Antibody Fv variants against RNA polymerase subunit epsilon

The target was DNA-directed RNA polymerase subunit epsilon from Enterococcus faecalis: MIYKVYYQETKIRNPKREDTKSLYMEADSDVIVRQLVEENTPYNIEYVQLLDEKHLAYEQEHADFTLTEF

The starting Fv, with heavy (H:) and light (L:) residues numbered sequentially along each chain, was: VH: EVQLVESGGGLVQPGGSLRLSCAASGFTFSFHIMNWVRQAPGKGLEWVGEIDRKHRNYTTHYAESVKGRFTISRDDSKNSLYLQMNSLKTEDTAVYYCARLLPEIIPPGVISYSLDPWGQGTTVTVSS VL: DIVMTQTPLSLSVTPGQPASISCKSSQSLQEGDGYNDLNWVLQKPGQSPQRLIYEASIRSSGVPDRFSGSGSGTDFTLKISRVEAEDVGVYYCMQTPDGYTFGQGTKLEIK

Backbone model:
């Protein structure tokens, strides 16, 4: 399953949404996605979104789609 | 069902101490920033403080009215949030609620934060 | 600190009539993407608070469409198009970006 992870690199609480970044991962669950990101980055995870077929196709067409591997 | 249940309220004298607990169920507790909010009798809601997640080093923030006297902690293995209240004053008399900070996605990919759910509350009375 | 000011503090409404509650913040709650970090919370008599509206205008699940939120920047409004008996309680606006502060609350009663 493909997930879009919304995160921020800043340590301030409730940072501005303009600083929100995203990455894409393949994993078996959102729990595994969070574990991998938390274990391998200092990122402040805001949200983990499962991409269904429609949303995945949209991201592949309109974004710089690259899977992150840890 | 997502649920928060506070406990540990009671009657205590000024200068005393009390520890509140909040038991969480129905969601992955360790993924969320948790909050305490209080309500004095006949008054409005007042934010007390927050505690972040483990990978953010359990960083805490407090309202000025309680800073230095109250300590928020959590035990993710027990799905539990705590509020240690020291040097209690009559002004600390309130119902104390725990609340989850909930991130939600709003199309087109905007992240929104709110407090949801709230627990039922536990009553603290500071009186001589 | 961001100060949240509600008006009126008390409101008495005949069932079926509209109600309107104003909330003003001391600083803009609008971010660069145009969304506003403003929530409405309802506390019914004898109950704990519950989320009503988030991002100024989006209803929480299960909230009837007679509730609507509007506004941006520093000025926000909650409207109830037709007040019902179950709507009694205290309505709070709150900000989320910095230290979660609440308005004083608006008590809604039935006439």
């Amino acid at each position: 399953m493909i997930y879009k992870v919304y995160y921020q690199e800043t340590k301030i609480r409730n940072p501005k949404r303009e600083d929100t970044k995203s990455l894409y991962m393949e994993a078996d669950s959102d729990v595994i996605v969070r574990q991998l990101v938390e274990e391998n980055t200092p990122y402040n995870i805001e949200y983990v979104q499962l991409l269904d077929e429609k949303h995945l196709a949209y991201e592949q067409e309109h974004a710089d789609f690259t899977l992150t591997e840890f | 069902e997502v649920q928060l249940v506070e406990s540990g309220g009671g009657l205590v004298q000024p200068g005393g101490s009390l520890r509140l607990s909040c038991a969480a169920s129905g969601f992955t507790f360790s993924f969320h920033i948790m909050n305490w909010v209080r309500q004095a009798p006949g008054k409005g809601l007042e934010w007390v403080g927050e505690i972040d997640r483990k990978h953010r080093n359990y960083t805490t923030h407090y309202a000025e009215s309680v800073k230095g006297r109250f300590t928020i902690s959590r035990d993710d293995s027990k799905n539990s949030l705590y509020l240690q209240m020291n040097s209690l004053k009559t002004e600390d008399t309130a119902v104390y609620y725990c609340a989850r900070l909930l991130p939600e996605i709003i199309p087109p990919g905007v992240i929104s934060y709110s407090l949801d759910p709230w627990g039922q509350g536990t009553t603290v009375t500071v009186s001589s | 600190d961001i100060v949240m000011t509600q008006t009126p503090l008390s409101l008495s409404v005949t069932p079926g009539q509209p109600a309107s509650i104003s909330c003003k913040s001391s600083q803009s709650l609008q971010e660069g993407d145009g969304y506003n970090d403003l929530n409405w919370v309802l506390q019914k008599p004898g109950q704990s608070p519950q989320r009503l509206i988030y991002e100024a205008s989006i209803r929480s699940s299960g909230v009837p469409d007679r509730f609507s939120g509007s506004g941006s920047g520093t000025d926000f409004t909650l409207k109830i198009s037709r007040v019902e008996a179950e709507d009694v309680g205290v309505y709070y606006c709150m900000q989320t970006p910095d230290g979660y502060t609440f308005g004083q609350g608006t008590k809604l009663e039935i006439k």

All structures and binding changes described here were predicted by a computational model, not observed in experiments.

Step 1 combined H:P108L in CDR-H3 with L:E31D in CDR-L1. H:Pro108 had no lasting target contact, whereas L:Glu31 held target Arg17 through packing, a salt bridge and a hydrogen bond to its backbone. The pair was predicted to weaken binding, and the start remained the running best. The H:Leu108 backbone bonded to Arg17, but L:Asp31 disengaged, and L:Asp33 and L:Asp37 lost their salt bridges to it. Disruption of this acidic cluster probably explained the loss, though neither mutation could be singled out.

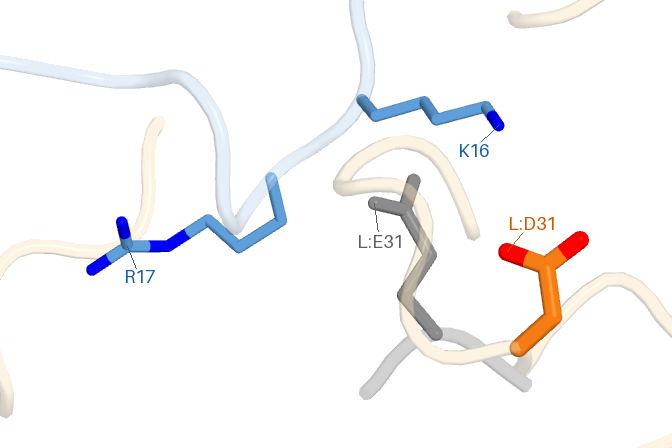
L:E31D is shown with the old side chain in gray, the new one in orange, and target Lys16 and Arg17 in blue. Here and below, any dashes link polar atoms that lie close in one sampled model; the description keeps to bonds found in a majority of the models.

Step 2 introduced H:H55N in CDR-H2 and L:G99W in CDR-L3. H:His55 lay against target Glu38 and bonded to the Tyr43 backbone, while L:Gly99 only grazed target Arg13. The variant was comparable by the score and was not kept. H:Asn55 preserved the histidine's contacts and added target Thr41 and Pro42. L:Trp99 packed against Arg13 as H:His61 left it, perhaps trading one contact for another.

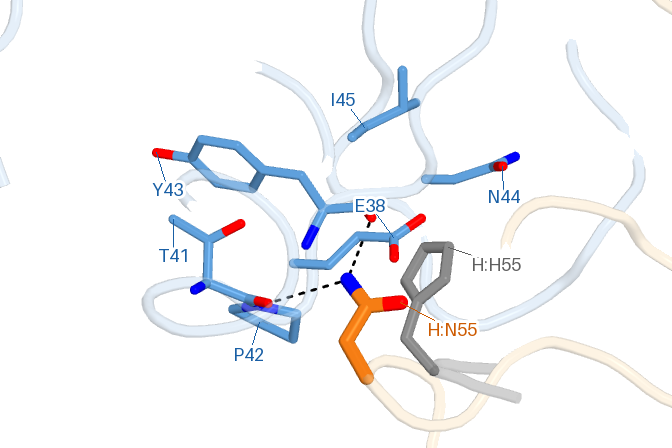
H:H55N is shown with target Glu38 and Thr41 through Ile45.

Step 3 tested H:Y113R alone in CDR-H3, where the tyrosine packed against and hydrogen-bonded to target Glu46. Predicted binding was essentially unchanged, and the start was retained. The arginine formed a salt bridge with Glu46, which plausibly compensated for the lost ring and hydroxyl.

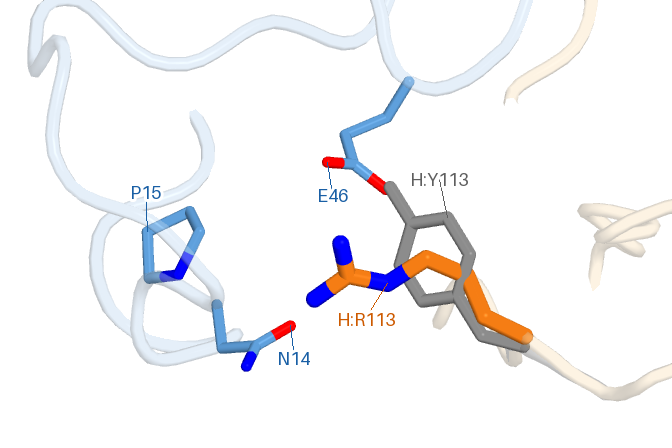
H:Y113R is shown with target Asn14, Pro15 and Glu46.

Step 4 made L:Y35W in CDR-L1, at a residue whose backbone bonded to target Arg17. By the model, the variant was about as likely to bind, and it was set aside. Tryptophan kept the same bond, consistent with a main-chain contact that depended little on which aromatic ring was attached.

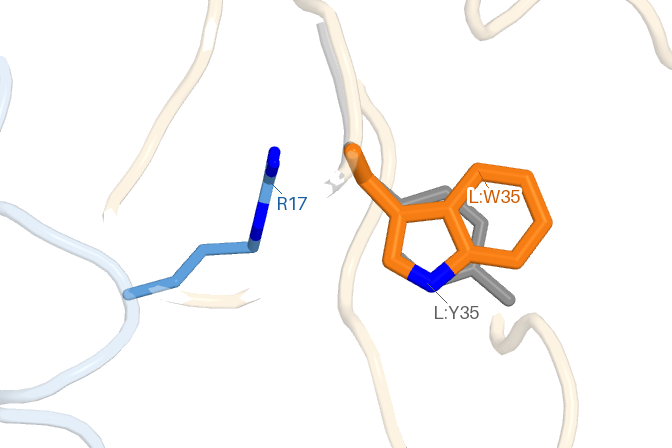
L:Y35W is shown beside target Arg17.

Step 5 made L:P97L in CDR-L3, where the proline backbone accepted a hydrogen bond from target Asn14. The mutation was predicted to strengthen binding and entered the running best. The leucine itself hardly met Asn14, but the L:Gly99 backbone now bonded to it, and H:Tyr113 packed against target Pro15. Removing the proline's constraint may have let the loop settle more favorably.

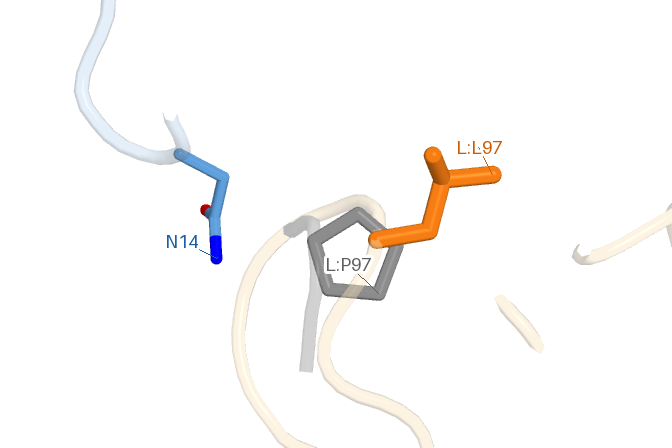
L:P97L is shown beside target Asn14.

Step 6 paired H:F31Y in CDR-H1 with H:I105P in CDR-H3. H:Phe31 rested on the target's helical Val31 and Arg34, and H:Ile105 on its strand residues Tyr6 and Tyr47. The pair was level with the running best by the score and was not adopted. H:Tyr31 retained only Arg34, and H:Pro105 only Tyr47, suggesting some tolerance for reduced packing at these sites.

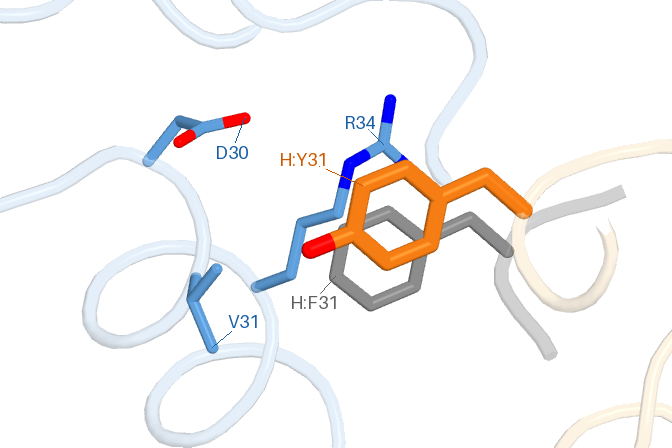
H:F31Y is shown with target Asp30, Val31 and Arg34.

Step 7 combined L:D33Q in CDR-L1 with L:D98L in CDR-L3. L:Asp33 packed against target Arg17 and formed a salt bridge with it, while L:Asp98 brushed target Asn14. The model rated the variant less likely to bind, and it was dropped. L:Gln33 made no persistent contact, and L:Leu98 stayed peripheral. Removing either negative charge near this basic target loop could have been responsible.

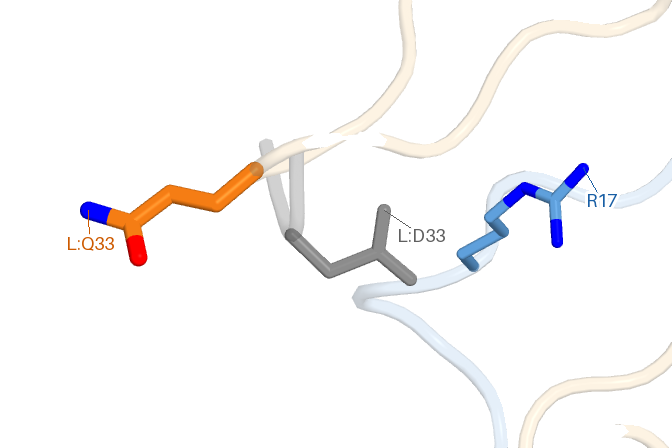
L:D33Q is shown beside target Arg17.

Step 8 joined H:Y113R to L:D37S in CDR-L1. H:Tyr113 contacted target Pro15 and Glu46, and L:Asp37 formed a salt bridge with target Arg17. The result was inferior by the score and was discarded. The serine scarcely reached Arg17, and H:Arg113 lay near that like charge without pairing with Glu46. Since H:Y113R alone had been neutral in step 3, losing the aspartate was the likelier cause, possibly aggravated by the added positive charge.

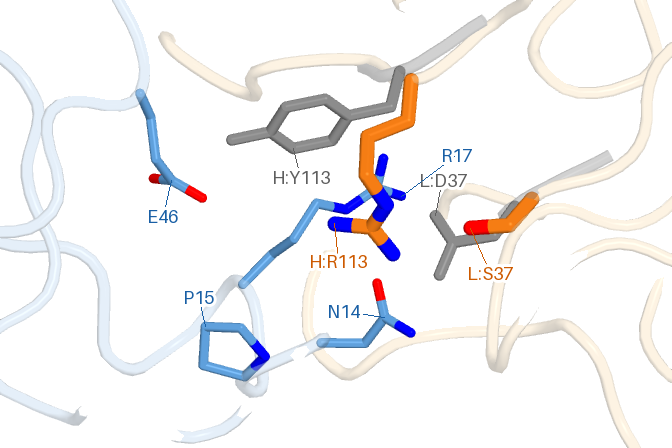
H:Y113R and L:D37S are shown with target Asn14, Pro15, Arg17 and Glu46.

Step 9 made H:P103I, replacing a CDR-H3 proline that rested against target Tyr47. This was predicted to weaken binding greatly, and the proline stayed. The complex could not be modelled with confidence, so no contacts were available to explain the result. A bulky, branched side chain may have been incompatible with the loop's shape.

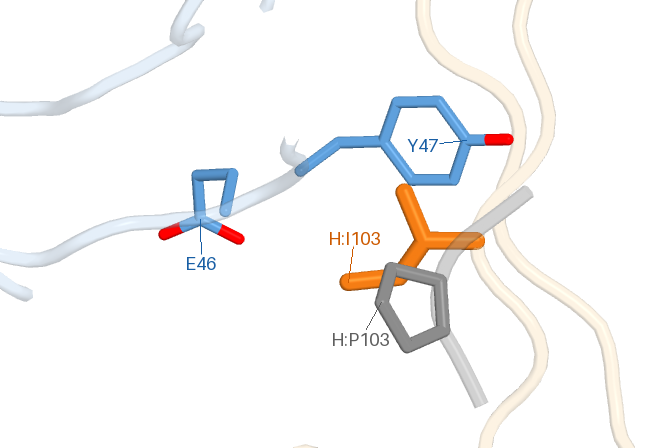
H:P103I is shown with target Glu46 and Tyr47.

Step 10 combined H:Y113M with L:D37W, again replacing the tyrosine on target Pro15 and Glu46 and the aspartate paired with target Arg17. By the model, this variant was less likely to bind, and it was not kept. Methionine made only marginal contact with Glu46. Tryptophan packed against Arg17 but offered no countercharge, and the L:Glu31 salt bridge also disappeared. Packing apparently could not replace these polar interactions.

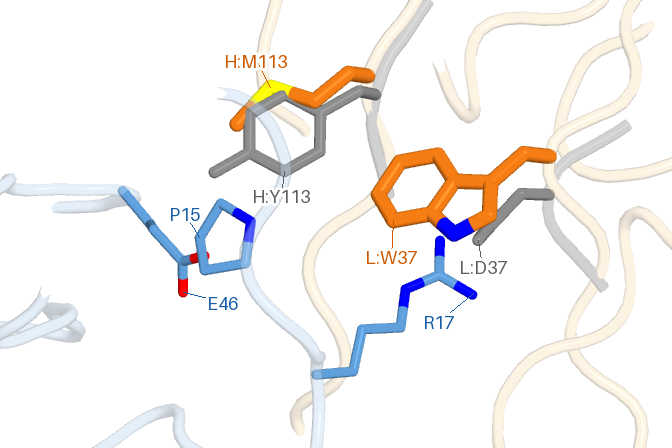
H:Y113M and L:D37W are shown with target Pro15, Arg17 and Glu46.

Step 11 introduced H:R56N in CDR-H2 together with L:E31D. H:Arg56 lay against target Asn44, and L:Glu31 held target Arg17 as at the start. The pair was slightly superior by the score, and both mutations were carried forward. H:Asn56 hydrogen-bonded to target Lys11 and Asn44. L:Asp31 kept the glutamate's interactions and added a backbone bond to Arg17 and packing against target Lys16, although L:Asp33 released Arg17. Removing a positive charge near Lys11 may have helped, as may the closer fit of the shorter acid, whose different behavior in step 1 suggested a dependence on context.

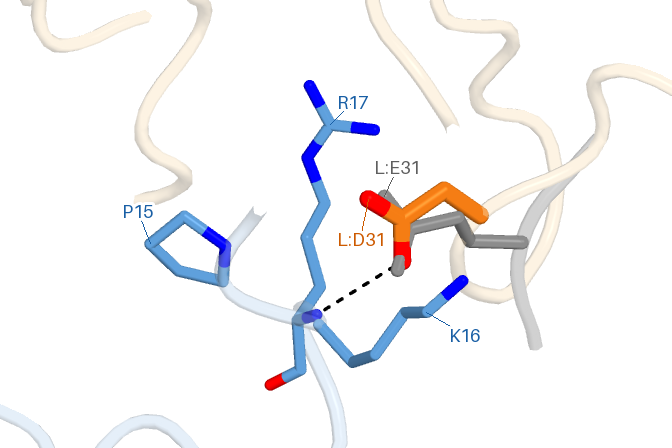
L:E31D is shown with target Pro15, Lys16 and Arg17.

Step 12 paired L:D31Y with L:Y100N in CDR-L3. L:Asp31 engaged target Lys16 and Arg17, while L:Tyr100 lay at the fringe of target Arg13 and Asn14. The variant was far inferior by the score and was rejected. L:Tyr31 kept only packing against Arg17, and L:Asn100 skimmed Arg13. The lost salt bridge and hydrogen bonds offered a likely explanation, but removing the L:Tyr100 ring might also have unsettled the neighboring loops.

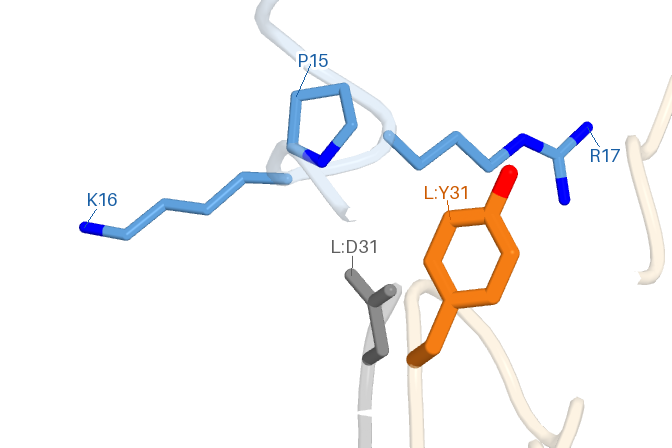
L:D31Y is shown with target Pro15, Lys16 and Arg17.

Step 13 made H:I111L in CDR-H3 and L:Y35F. H:Ile111 packed against target Tyr6, Glu46 and Tyr47 and bonded through its backbone to target Arg17, against which L:Tyr35 now rested. Predicted binding stayed about the same, and the running best stood. Both replacements reproduced these contacts, as might be expected of side chains so similar to the originals.

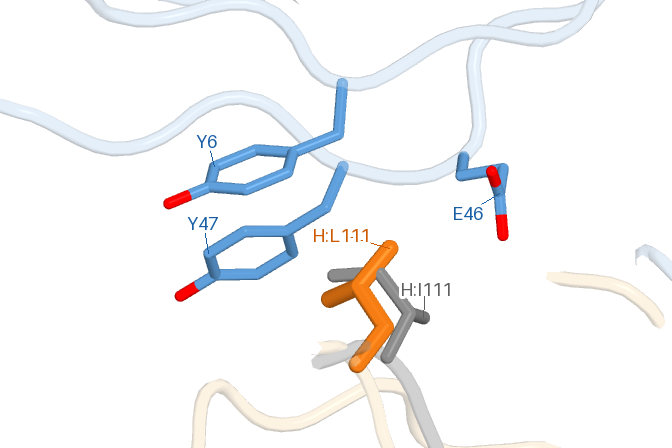
H:I111L is shown with target Tyr6, Glu46 and Tyr47.

Step 14 combined H:N56D with H:P103G. The asparagine bonded to target Lys11 and Asn44, and the proline touched target Tyr47. The model found the variant about equally likely to bind, and it was not adopted. H:Asp56 lost those hydrogen bonds, perhaps offset by a new salt bridge from H:Asp52 to Lys11. H:Gly103 largely lost contact with Tyr47, suggesting that isoleucine's cost in step 9 came from its bulk more than from the absence of proline.

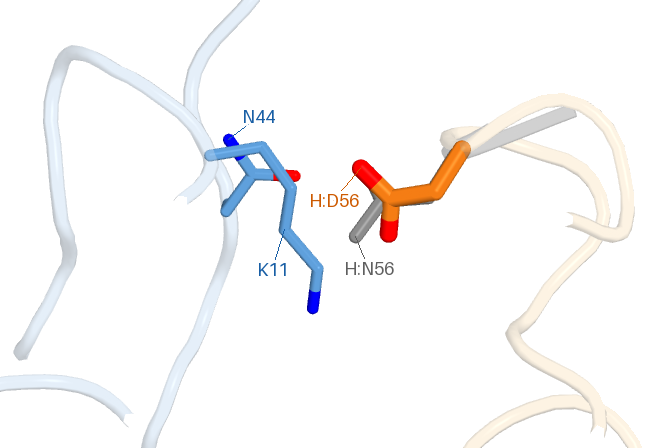
H:N56D is shown with target Lys11 and Asn44.

Step 15 brought together H:H55A, H:Y113R and L:L97Y. H:His55 packed against and hydrogen-bonded to target Glu38, with a backbone bond to target Lys11. H:Tyr113 contacted target Pro15 and Glu46, and L:Leu97 lightly touched target Asn14 and Lys16. The combination was predicted to strengthen binding slightly and became the running best. H:Ala55 gave up only the Glu38 hydrogen bond. H:Arg113 paired with Glu46 and bonded to the Pro15 backbone, despite lying near target Arg17, while L:Tyr97 gained packing and a backbone bond with Lys16. Closer engagement of this target loop was a plausible reason, though no single mutation could be credited.

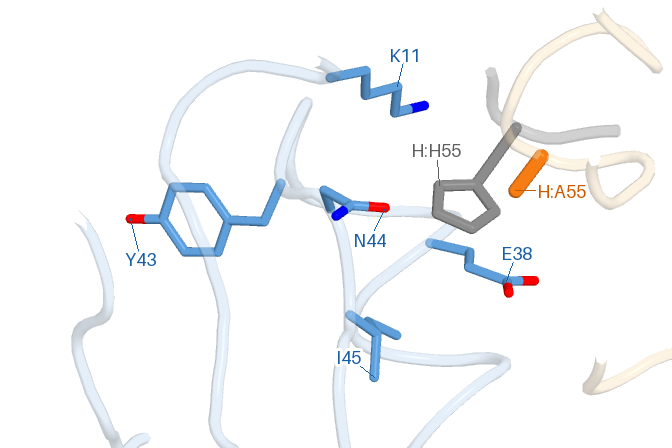
H:H55A is shown with target Lys11, Glu38 and Tyr43 through Ile45.

Step 16 introduced H:A55E and L:D98L. The alanine contacted target Lys11 and Glu38, and the aspartate lay just within reach of target Asn14. The pair was inferior by the score and was dropped. H:Glu55 added a salt bridge with target Arg34 and L:Leu98 remained marginal, so their contacts did not explain the loss, although H:Arg113 lost its bond to target Pro15. L:D98L was shared with step 7, making it suspect, but it was never tested alone.

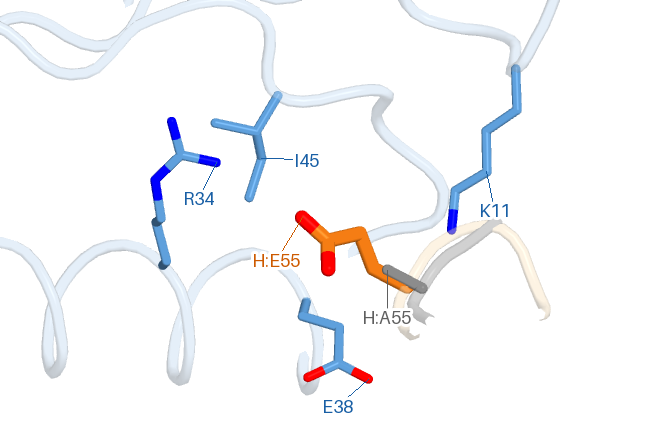
H:A55E is shown with target Lys11, Arg34, Glu38 and Ile45.

Step 17 paired H:F31Y with H:I111L. H:Phe31 still lay on target Val31 and Arg34, and H:Ile111 on target Tyr6, Glu46 and Tyr47. No appreciable change in binding was predicted, and neither mutation was kept. H:Tyr31 lost Val31 and H:Leu111 lost Tyr6, while H:Arg113 gained packing against target Pro15 and Glu46. These small shifts may have balanced out.

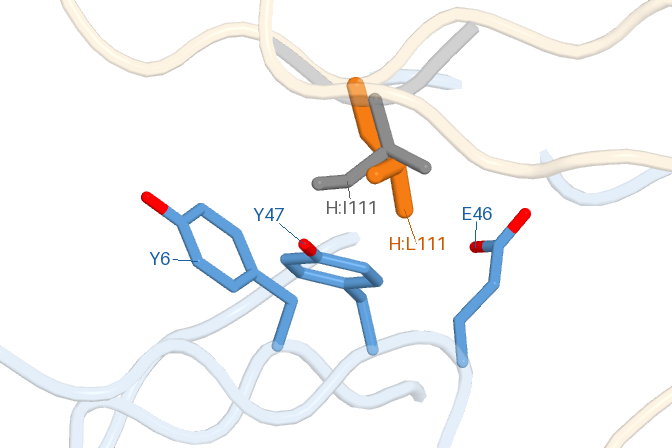
H:I111L is shown beside target Tyr6, Glu46 and Tyr47.

Step 18 combined H:S112Y in CDR-H3 with L:G32H in CDR-L1, replacing small residues that only skirted target Arg17. By the model, the variant was less likely to bind, and it was discarded. H:Tyr112 gained no firm contact, and L:His32 reached target Glu18. Meanwhile H:Val110 left Arg17, and L:Asp31 lost its packing against target Lys16 and its own backbone's bond to Arg17. The added bulk probably crowded these neighbors.

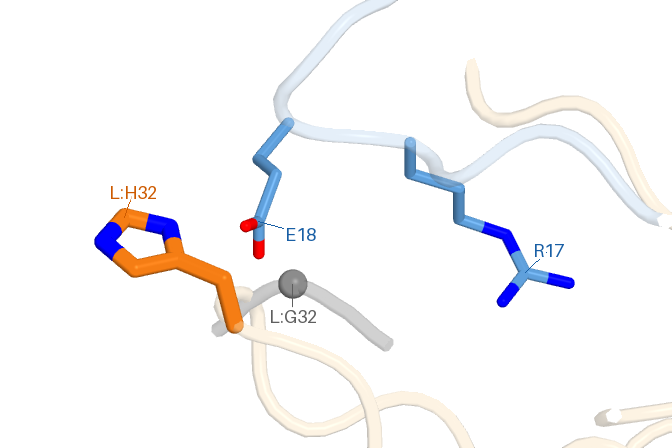
L:G32H is shown with target Arg17 and Glu18.

The best design overall came from step 15 and was far superior to the start by the score, with a confidently predicted interface. It differed from the start by H:H55A, H:R56N, H:Y113R, L:E31D and L:P97Y, giving the sequence: VH: EVQLVESGGGLVQPGGSLRLSCAASGFTFSFHIMNWVRQAPGKGLEWVGEIDRKANNYTTHYAESVKGRFTISRDDSKNSLYLQMNSLKTEDTAVYYCARLLPEIIPPGVISRSLDPWGQGTTVTVSS VL: DIVMTQTPLSLSVTPGQPASISCKSSQSLQDGDGYNDLNWVLQKPGQSPQRLIYEASIRSSGVPDRFSGSGSGTDFTLKISRVEAEDVGVYYCMQTYDGYTFGQGTKLEIK

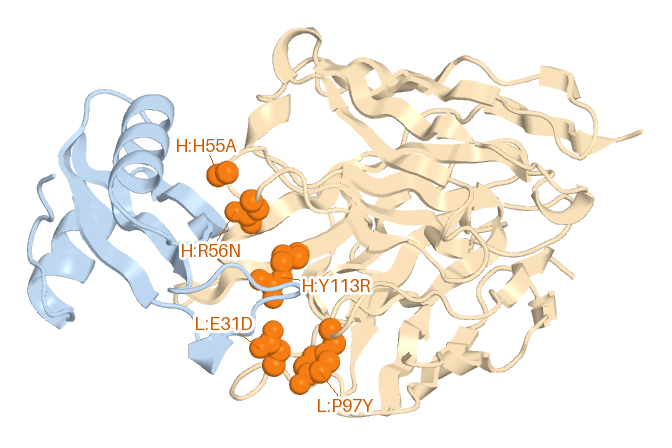
The whole final complex is shown with the target in pale blue, the binder in pale orange and the side chains that differ from the start as orange spheres.

Taken together, the predictions favored an acidic pocket around target Arg17, formed by L:Asp31, L:Asp37 and L:Glu55 and lined by H:Val110 and an aromatic residue at L:35. Along the same target loop, H:Glu50 paired with Arg13, and the CDR-L3 backbone bonded to Asn14 and Lys16, with leucine or tyrosine at L:97 in the better-ranked designs. The target strands bearing Tyr6 and Tyr47 were met by nonpolar CDR-H3 residues, including H:Ile105 and isoleucine or leucine at H:111, with compact proline or glycine at H:103. Target Glu46 accepted tyrosine or arginine at H:113 as a polar partner, and the target helix accepted either phenylalanine or tyrosine at H:31. H:Arg53 and H:Asn56 supplied hydrogen bonds to target Asn44, while H:55 tolerated histidine, asparagine or alanine.

The predictions most directly disfavored isoleucine at H:103 and proline at L:97. On the less certain evidence of paired mutations, they also argued against removing the acids at L:31, L:33, L:37 or L:98, placing glutamate at H:55, or adding bulk at H:112 and L:32 beside the pocket for target Arg17.